# Side-chain swaps in a minibinder for a Streptomyces STAS domain

The target is a STAS domain-containing protein from Streptomyces, and the sequence here may cover just one domain.

Target sequence: MNISTFVVGYTAAIFPHGDIDHEALPALRAASDALPPDVRTVTWAMDQVPFMDTTALHLLHEQRTAARHRGRTLFVRGLRPQHHRLLTVAASVSPTMDFLALNRCR

The site includes a target helix carrying polar Gln82 and Arg85 and nonpolar Leu86, Val89 and Val93. Nearby loops supply Phe51 and the acidic Asp19, Asp21 and Asp53. The binder is a helical miniprotein of 77 residues.

Starting binder: MLSPEEHISNLINYFRAAIELLSSPELTVEEKKELAEDTEEMIKEFLRYMRRKGYDVEEVKELLRAVRAAKRAIARQ

A model of the two together, with the target as the first chain:
């Protein structure tokens, strides 16, 4: 999986290029872990993700938890309509995994 | 933490539930059309993914046929 990361000031954006599945988790976690400690806003840009399974829900939940612990705000953008619907349904089934609050400006 | 197989099973169950909703009297025709388009697109992505991974695709192909049949039924309403 190819992952592009950009940091400008206190803002970071992570751009996954590939499927979000179990095999992608280590690289996606590593990209987040490599962000400078002074980053206060992290955006996951999903425009170039051709497929995701419910692994994406697990990743976003854990990344939201980690971001809160570090005093960061997490946003998700660029979700395709079918990906947005998948994640919305998963959030409605598990309130503790409601990541739509992370993407308020969708 | 879910295994890869459990994630795949969860996604199949999601598609089956979505296809069942396409017959629900609780959705408007427009809501059914939107759900069917999103579901079909996601199943097509899943089929391509399953082929890339070398996984058995017969169940996903059945889901694709089912959503397409549901779309035709919606179009007749």

Every structure and outcome below is computed, and none has been measured in the laboratory. Each design is made from and compared with the working design, the best so far.

## Design 1

Q: What happens with the binder swaps Met1 to Ser, Tyr14 to Leu and Met42 to Leu?

A: Predicted binding is greatly improved. The binder shifts, taking position 42 from the target's Gln82 and His83 to Arg85, Leu86 and Val89. Position 14 keeps target Val89 and trades Leu86 for Val93, while position 1 leaves His58. Both leucines plausibly suit this largely nonpolar helix face, though no swap is tested alone. All three carry forward.

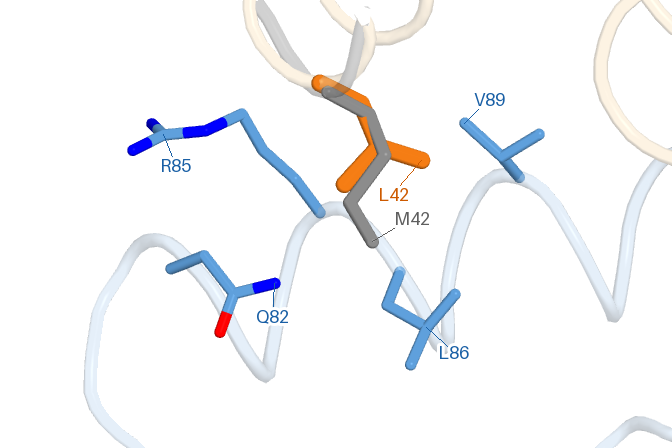
Met42 to Leu beside target Gln82, Arg85, Leu86 and Val89, with the old side chain gray, the new one orange and target residues blue. Each close-up shows one of several predicted models, with close polar atoms joined by dashes; a bond that most other predictions lack is treated as absent in the text.

## Design 2

Q: How do Pro4 to Val, Asn10 to Tyr and Leu42 to Arg fare?

A: They are predicted to be highly damaging and are dropped. Pro4 lay against target His22 and Asn10 grazed Thr54, but the variant cannot be placed reliably. Arg42 would bring positive charge beside target Arg85, a possible source of repulsion.

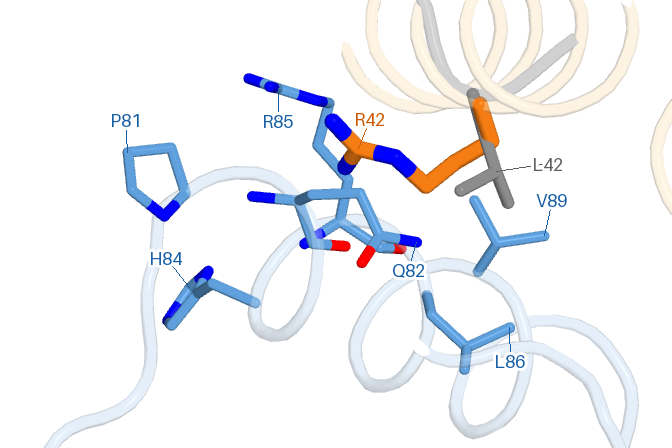
Leu42 to Arg, overlaid on the earlier pose near target Arg85, Leu86 and Val89.

## Design 3

Q: What follows from Glu41 to Arg, Arg52 to His and Lys53 to Tyr?

A: The binder is far less likely to bind, by the model, and its position becomes uncertain. Arg52 and Lys53 formed salt bridges with target Asp19 and Asp21, which largely neutral replacements would struggle to keep. Glu41 rested on target Arg85, which may repel an arginine.

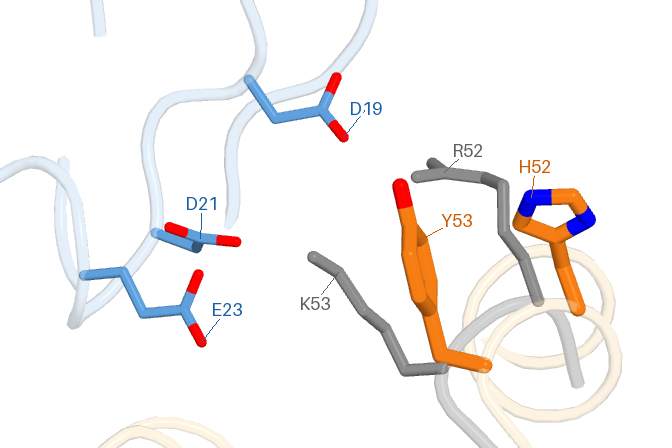
Lys53 to Tyr and Arg52 to His, overlaid on the earlier pose near target Asp19, Asp21 and Glu23.

## Design 4

Q: What about Leu11 to Tyr, Glu45 to Asp and Tyr49 to Leu?

A: Predicted binding is sharply reduced, with no dependable complex. Leucine cannot make Tyr49's hydrogen bond to target Asp21, and aspartate may be too short for Glu45's salt bridge to target Arg85. Tyr11 adds bulk where leucine brushed the target's Asp53 and Thr54.

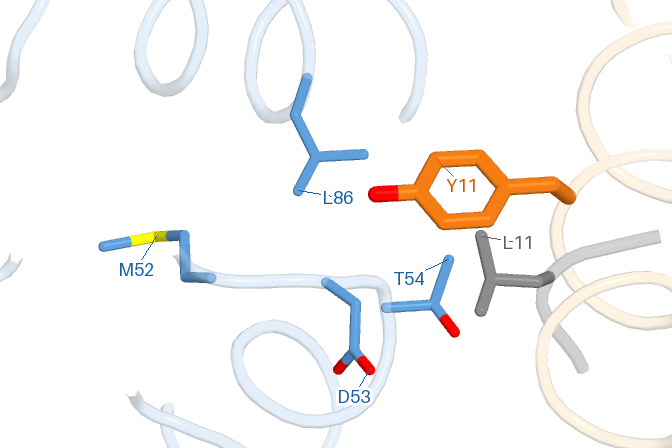
Leu11 to Tyr with target Met52, Asp53, Thr54 and Leu86.

## Design 5

Q: What is the effect of Ala18 to Leu, Leu35 to Trp and Leu42 to Tyr?

A: This design underperforms in silico. Leu18 and Trp35 meet target Arg85, while Tyr42 reaches the target's Phe51, Gln82 and His83 and hydrogen-bonds to the Met52 backbone. However, binder Leu14 and Ala17 lose target Val93, suggesting that the larger side chains disturb the fit along the helix.

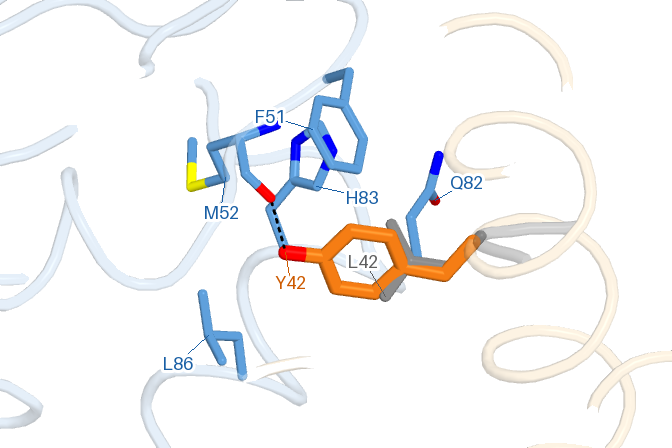
Leu42 to Tyr among target Phe51, Met52, Gln82, His83 and Leu86.

## Design 6

Q: How does the binder respond to Leu11 to Val, Asp38 to Glu and Glu45 to Arg?

A: The set is predicted to impair binding severely, leaving no trustworthy placement. Leu11 and Asp38 made only glancing contact, so suspicion falls on position 45, where a positive charge replaces the acid paired with target Arg85.

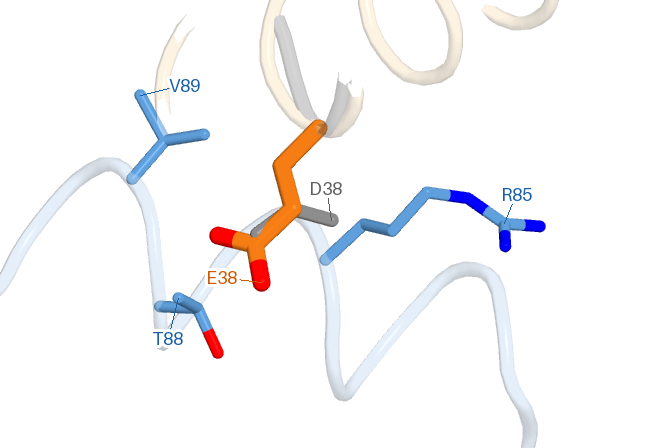
Asp38 to Glu, overlaid on the earlier pose near target Arg85, Thr88 and Val89.

## Design 7

Q: What comes of Leu2 to Met, Leu42 to Glu and Glu45 to Asp?

A: Binding is much less likely, by the model, and no clear arrangement emerges. Leu2 was peripheral, but Leu42 covered target Leu86 and Val89, where burying a charge would probably be costly. Shortening Glu45 may also strain its salt bridge.

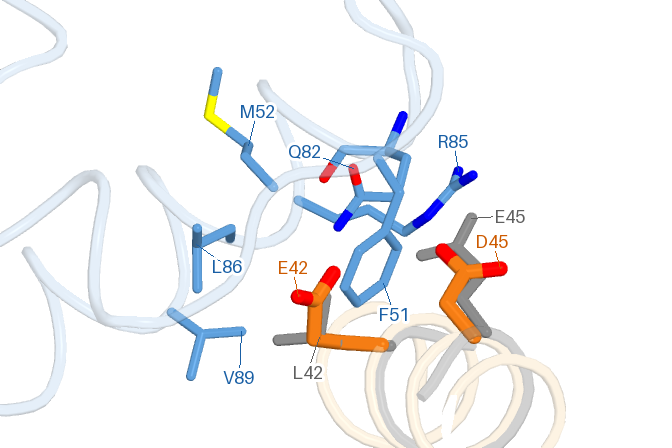
Leu42 to Glu and Glu45 to Asp, overlaid on the earlier pose near target Gln82, Arg85, Leu86 and Val89.

## Design 8

Q: What do Pro4 to Ser, Leu21 to Ser and Leu35 to Ser do?

A: The variant underperforms badly in silico, and its contacts are unresolved. Pro4 touched target His22, Leu21 sat on target Ser92 and Val93, and Leu35 skimmed the same helix. Small, polar serines probably give up this packing and may loosen the binder's own fold.

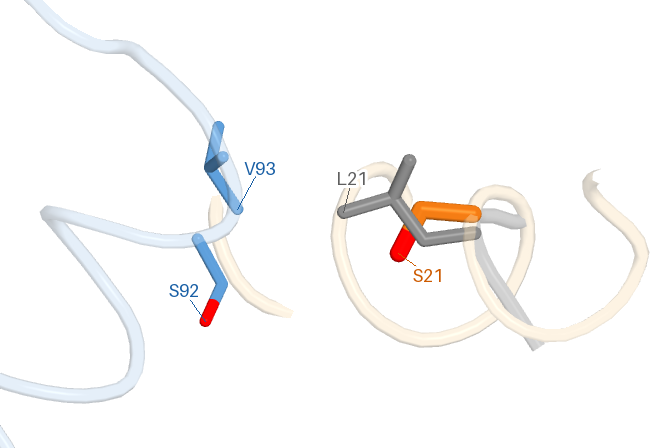
Leu21 to Ser, overlaid on the earlier pose near target Ser92 and Val93.

## Design 9

Q: Where do Asn10 to Met, Leu14 to Tyr and Asp38 to Pro lead?

A: They are predicted to be very damaging, and the binder finds no convincing position. Tyrosine may fit poorly where Leu14 met target Val89 and Val93. Asn10 and Asp38 hardly touched the target, but proline could distort the helix bearing binder Leu42 and Glu45.

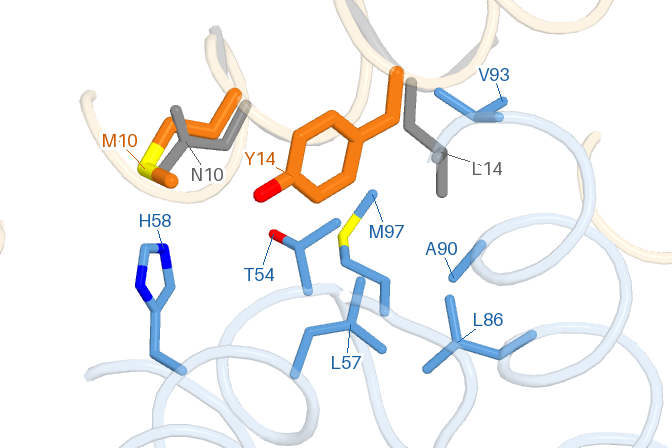
Leu14 to Tyr and Asn10 to Met, overlaid on the earlier pose near target Thr54, His58, Leu86 and Val93.

## Design 10

Q: How do Ala18 to Ser and Glu41 to Tyr compare with the working design?

A: Predicted binding is reduced, so design 1 remains the working design. Position 41 leaves target Arg85 to touch Gln82 and hydrogen-bond to Arg80. Meanwhile, binder Leu14 and Ala17 lose target Val93, and Leu21 loses target Ser92. The new polar contacts apparently do not repay that packing.

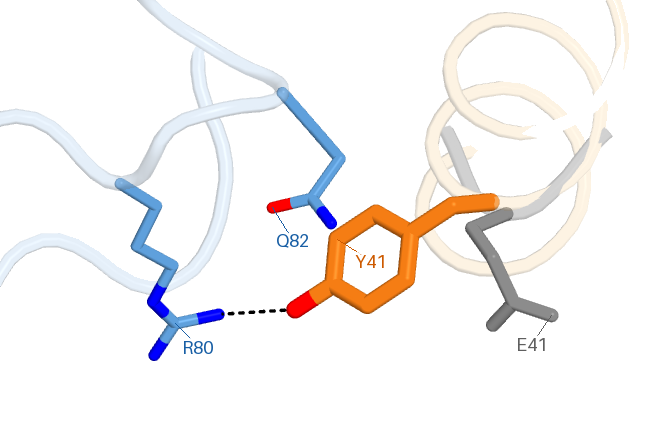
Glu41 to Tyr with target Arg80 and Gln82.

## Design 11

Q: What happens with Asp38 to Glu and Phe46 to Tyr?

A: The pair is predicted to be advantageous and joins the working design. Position 38 still only brushes target Arg85, Thr88 and Val89. Position 46 keeps target Phe51 but leaves Asp53, and binder Leu35 settles onto target Ser92. These small changes do not clearly explain the gain.

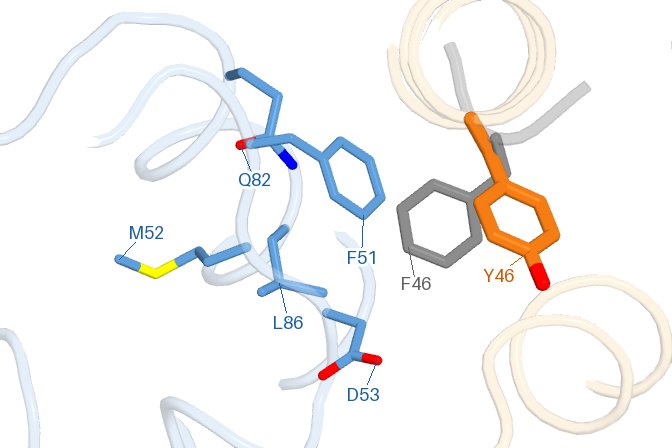
Phe46 to Tyr with target Phe51, Met52, Asp53, Gln82 and Leu86.

## Design 12

Q: What is the result of Ile8 to Thr and Tyr49 to Met?

A: They are predicted to impair binding and are not kept. Ile8 leaned on target His58, whereas Thr8 has no lasting contact. Met49 retains target Phe51 but loses tyrosine's contact with Asp19 and hydrogen bond to Asp21. A new salt bridge from binder Lys53 to target Asp19 seems insufficient compensation.

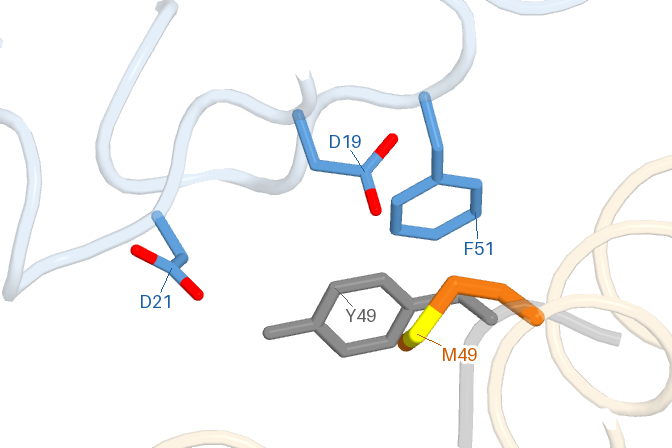
Tyr49 to Met with target Asp19, Asp21 and Phe51.

## Design 13

Q: How do His7 to Leu, Leu11 to Met and Leu35 to Ile fare?

A: This variant outperforms the working design in silico and replaces it. His7 grazed target His22, whereas Leu7 rests on target Val93. Position 11 extends its reach from target Asp53 to Thr54 and Leu86, and position 35 keeps Ser92 but leaves Val89. Binder Ile8 also gains target Leu57. Broader nonpolar packing may explain the joint benefit.

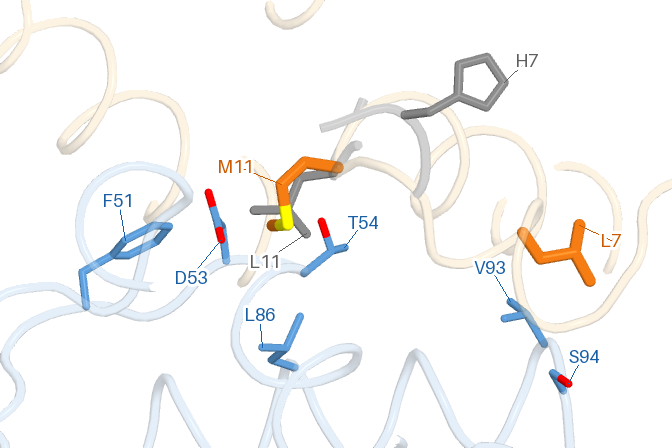
Leu11 to Met and His7 to Leu with target Asp53, Thr54, Leu86 and Val93.

## Design 14

Q: What about Ser9 to Thr, Asn10 to Asp and Leu14 to Arg?

A: Predicted binding is greatly reduced. Leu14 nestled among target Thr54, Val89, Ala90 and Val93, but arginine only skims this patch, probably because its charge resists burial. The binder shifts and Thr9 makes no stable contact. Asp10 hydrogen-bonds to target His58, but binder Leu7 and Ile8 lose target Val93 and Leu57, respectively.

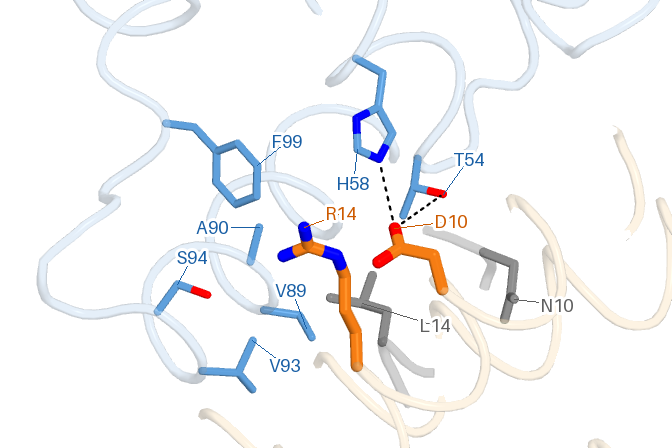
Leu14 to Arg and Asn10 to Asp with target Thr54, His58, Val89, Ala90 and Val93.

## Design 15

Q: What follows from Thr39 to Leu, Leu42 to Gln and Glu45 to Trp?

A: By the model, this design is far less likely to bind, and its placement is unreliable. Thr39 only brushed target Val89. Gln42 would put a polar amide against target Leu86 and Val89, and Trp45 cannot keep the salt bridge to target Arg85. Either could contribute.

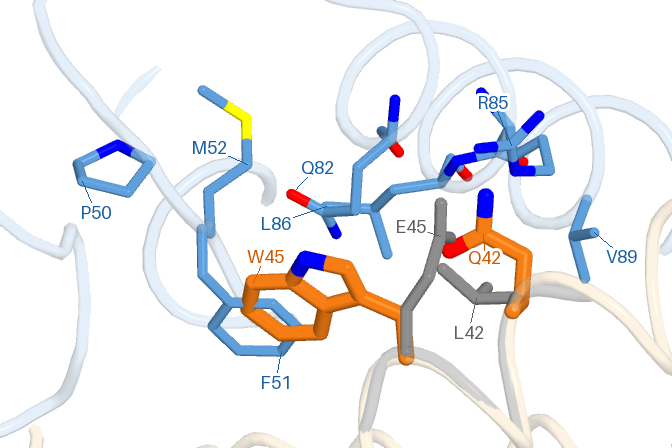
Leu42 to Gln and Glu45 to Trp, overlaid on the earlier pose near target Phe51, Gln82, Arg85 and Leu86.

## Design 16

Q: What do Leu42 to Ile, Glu45 to Trp and Tyr49 to Ser do?

A: They are predicted to impair binding heavily. In a shifted complex, Ile42 touches target Gln82 and Leu86 but misses Arg85 and Val89. Trp45 exchanges the salt bridge for contact with target Pro50 and Phe51, and Ser49 falls short of target Asp21. Binder Glu38 now pairs with target Arg85, evidently without offsetting the losses.

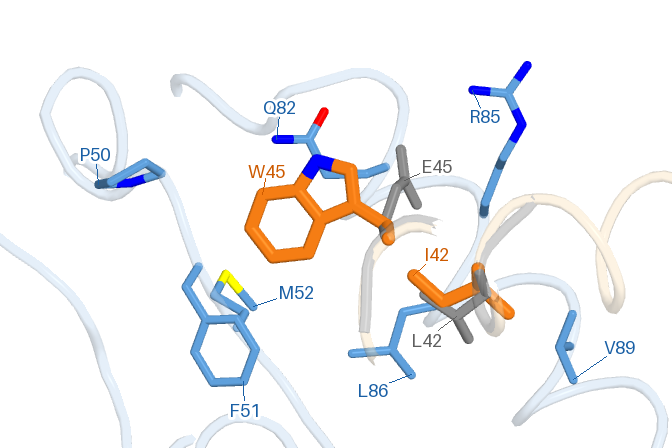
Leu42 to Ile and Glu45 to Trp with target Pro50, Phe51, Gln82, Arg85 and Leu86.

## Design 17

Q: What comes of Ala17 to Val, Ile35 to Leu and Leu42 to Phe?

A: The design underperforms by a wide margin in silico. Position 17 adds target Val89, and position 35 moves from target Ser92 to Arg85. Phe42 turns toward target Gln82 and His83, as methionine and tyrosine did, hinting that shape matters here. The binder shifts, and its Leu7 and Ile8 lose target Val93 and Leu57.

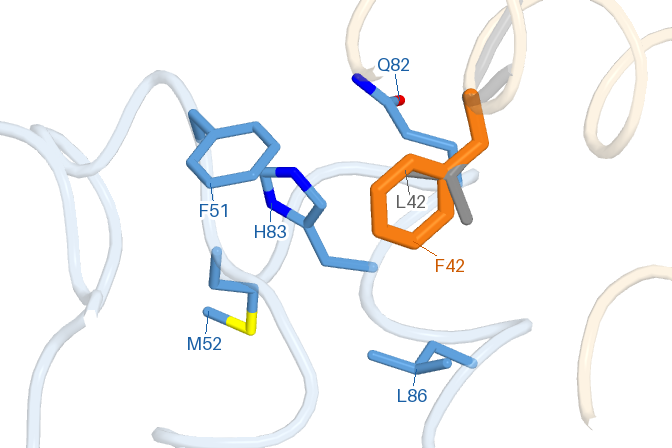
Leu42 to Phe with target Phe51, Met52, Gln82, His83 and Leu86.

## What the predictions favor

Design 13 is the best overall and far outperforms the start in silico. It differs from the start in carrying Ser1, Leu7, Met11, Leu14, Ile35, Glu38, Leu42 and Tyr46.

Final binder: SLSPEELISNMINLFRAAIELLSSPELTVEEKKEIAEETEELIKEYLRYMRRKGYDVEEVKELLRAVRAAKRAIARQ

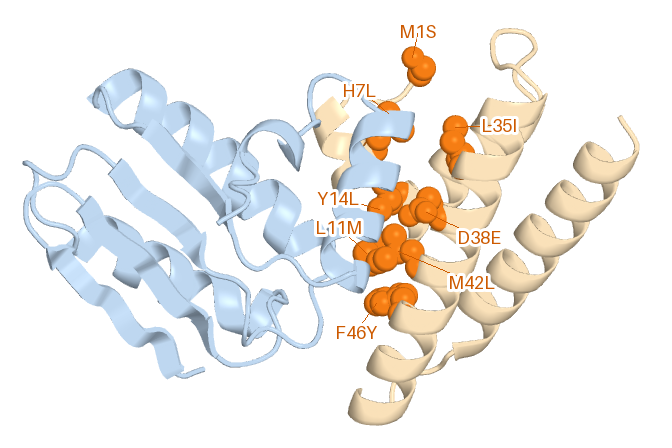
The final complex, with the target pale blue, the binder pale orange and side chains that differ from the start as orange spheres.

Because swaps came in groups, preferences at single positions are inferences. The predictions favor leucines at binder positions 14 and 42, which together cover target Leu86, Val89 and Val93, supported by the binder's nonpolar Leu7, Ile8, Met11, Ala17 and Leu21. Beside this patch, they favor Glu45 opposite target Arg85, aromatic rings at 46 and 49 against target Phe51, Tyr49's hydrogen bond to target Asp21, and positive charges at 52 and 53 facing target Asp19, Asp21 and Glu23.

They disfavor charged or aromatic side chains at 14 and 42, and even designs with glutamine or isoleucine at 42 fare poorly. They also disfavor removing the salt bridges, or gaining contacts elsewhere at the cost of packing on target Val93.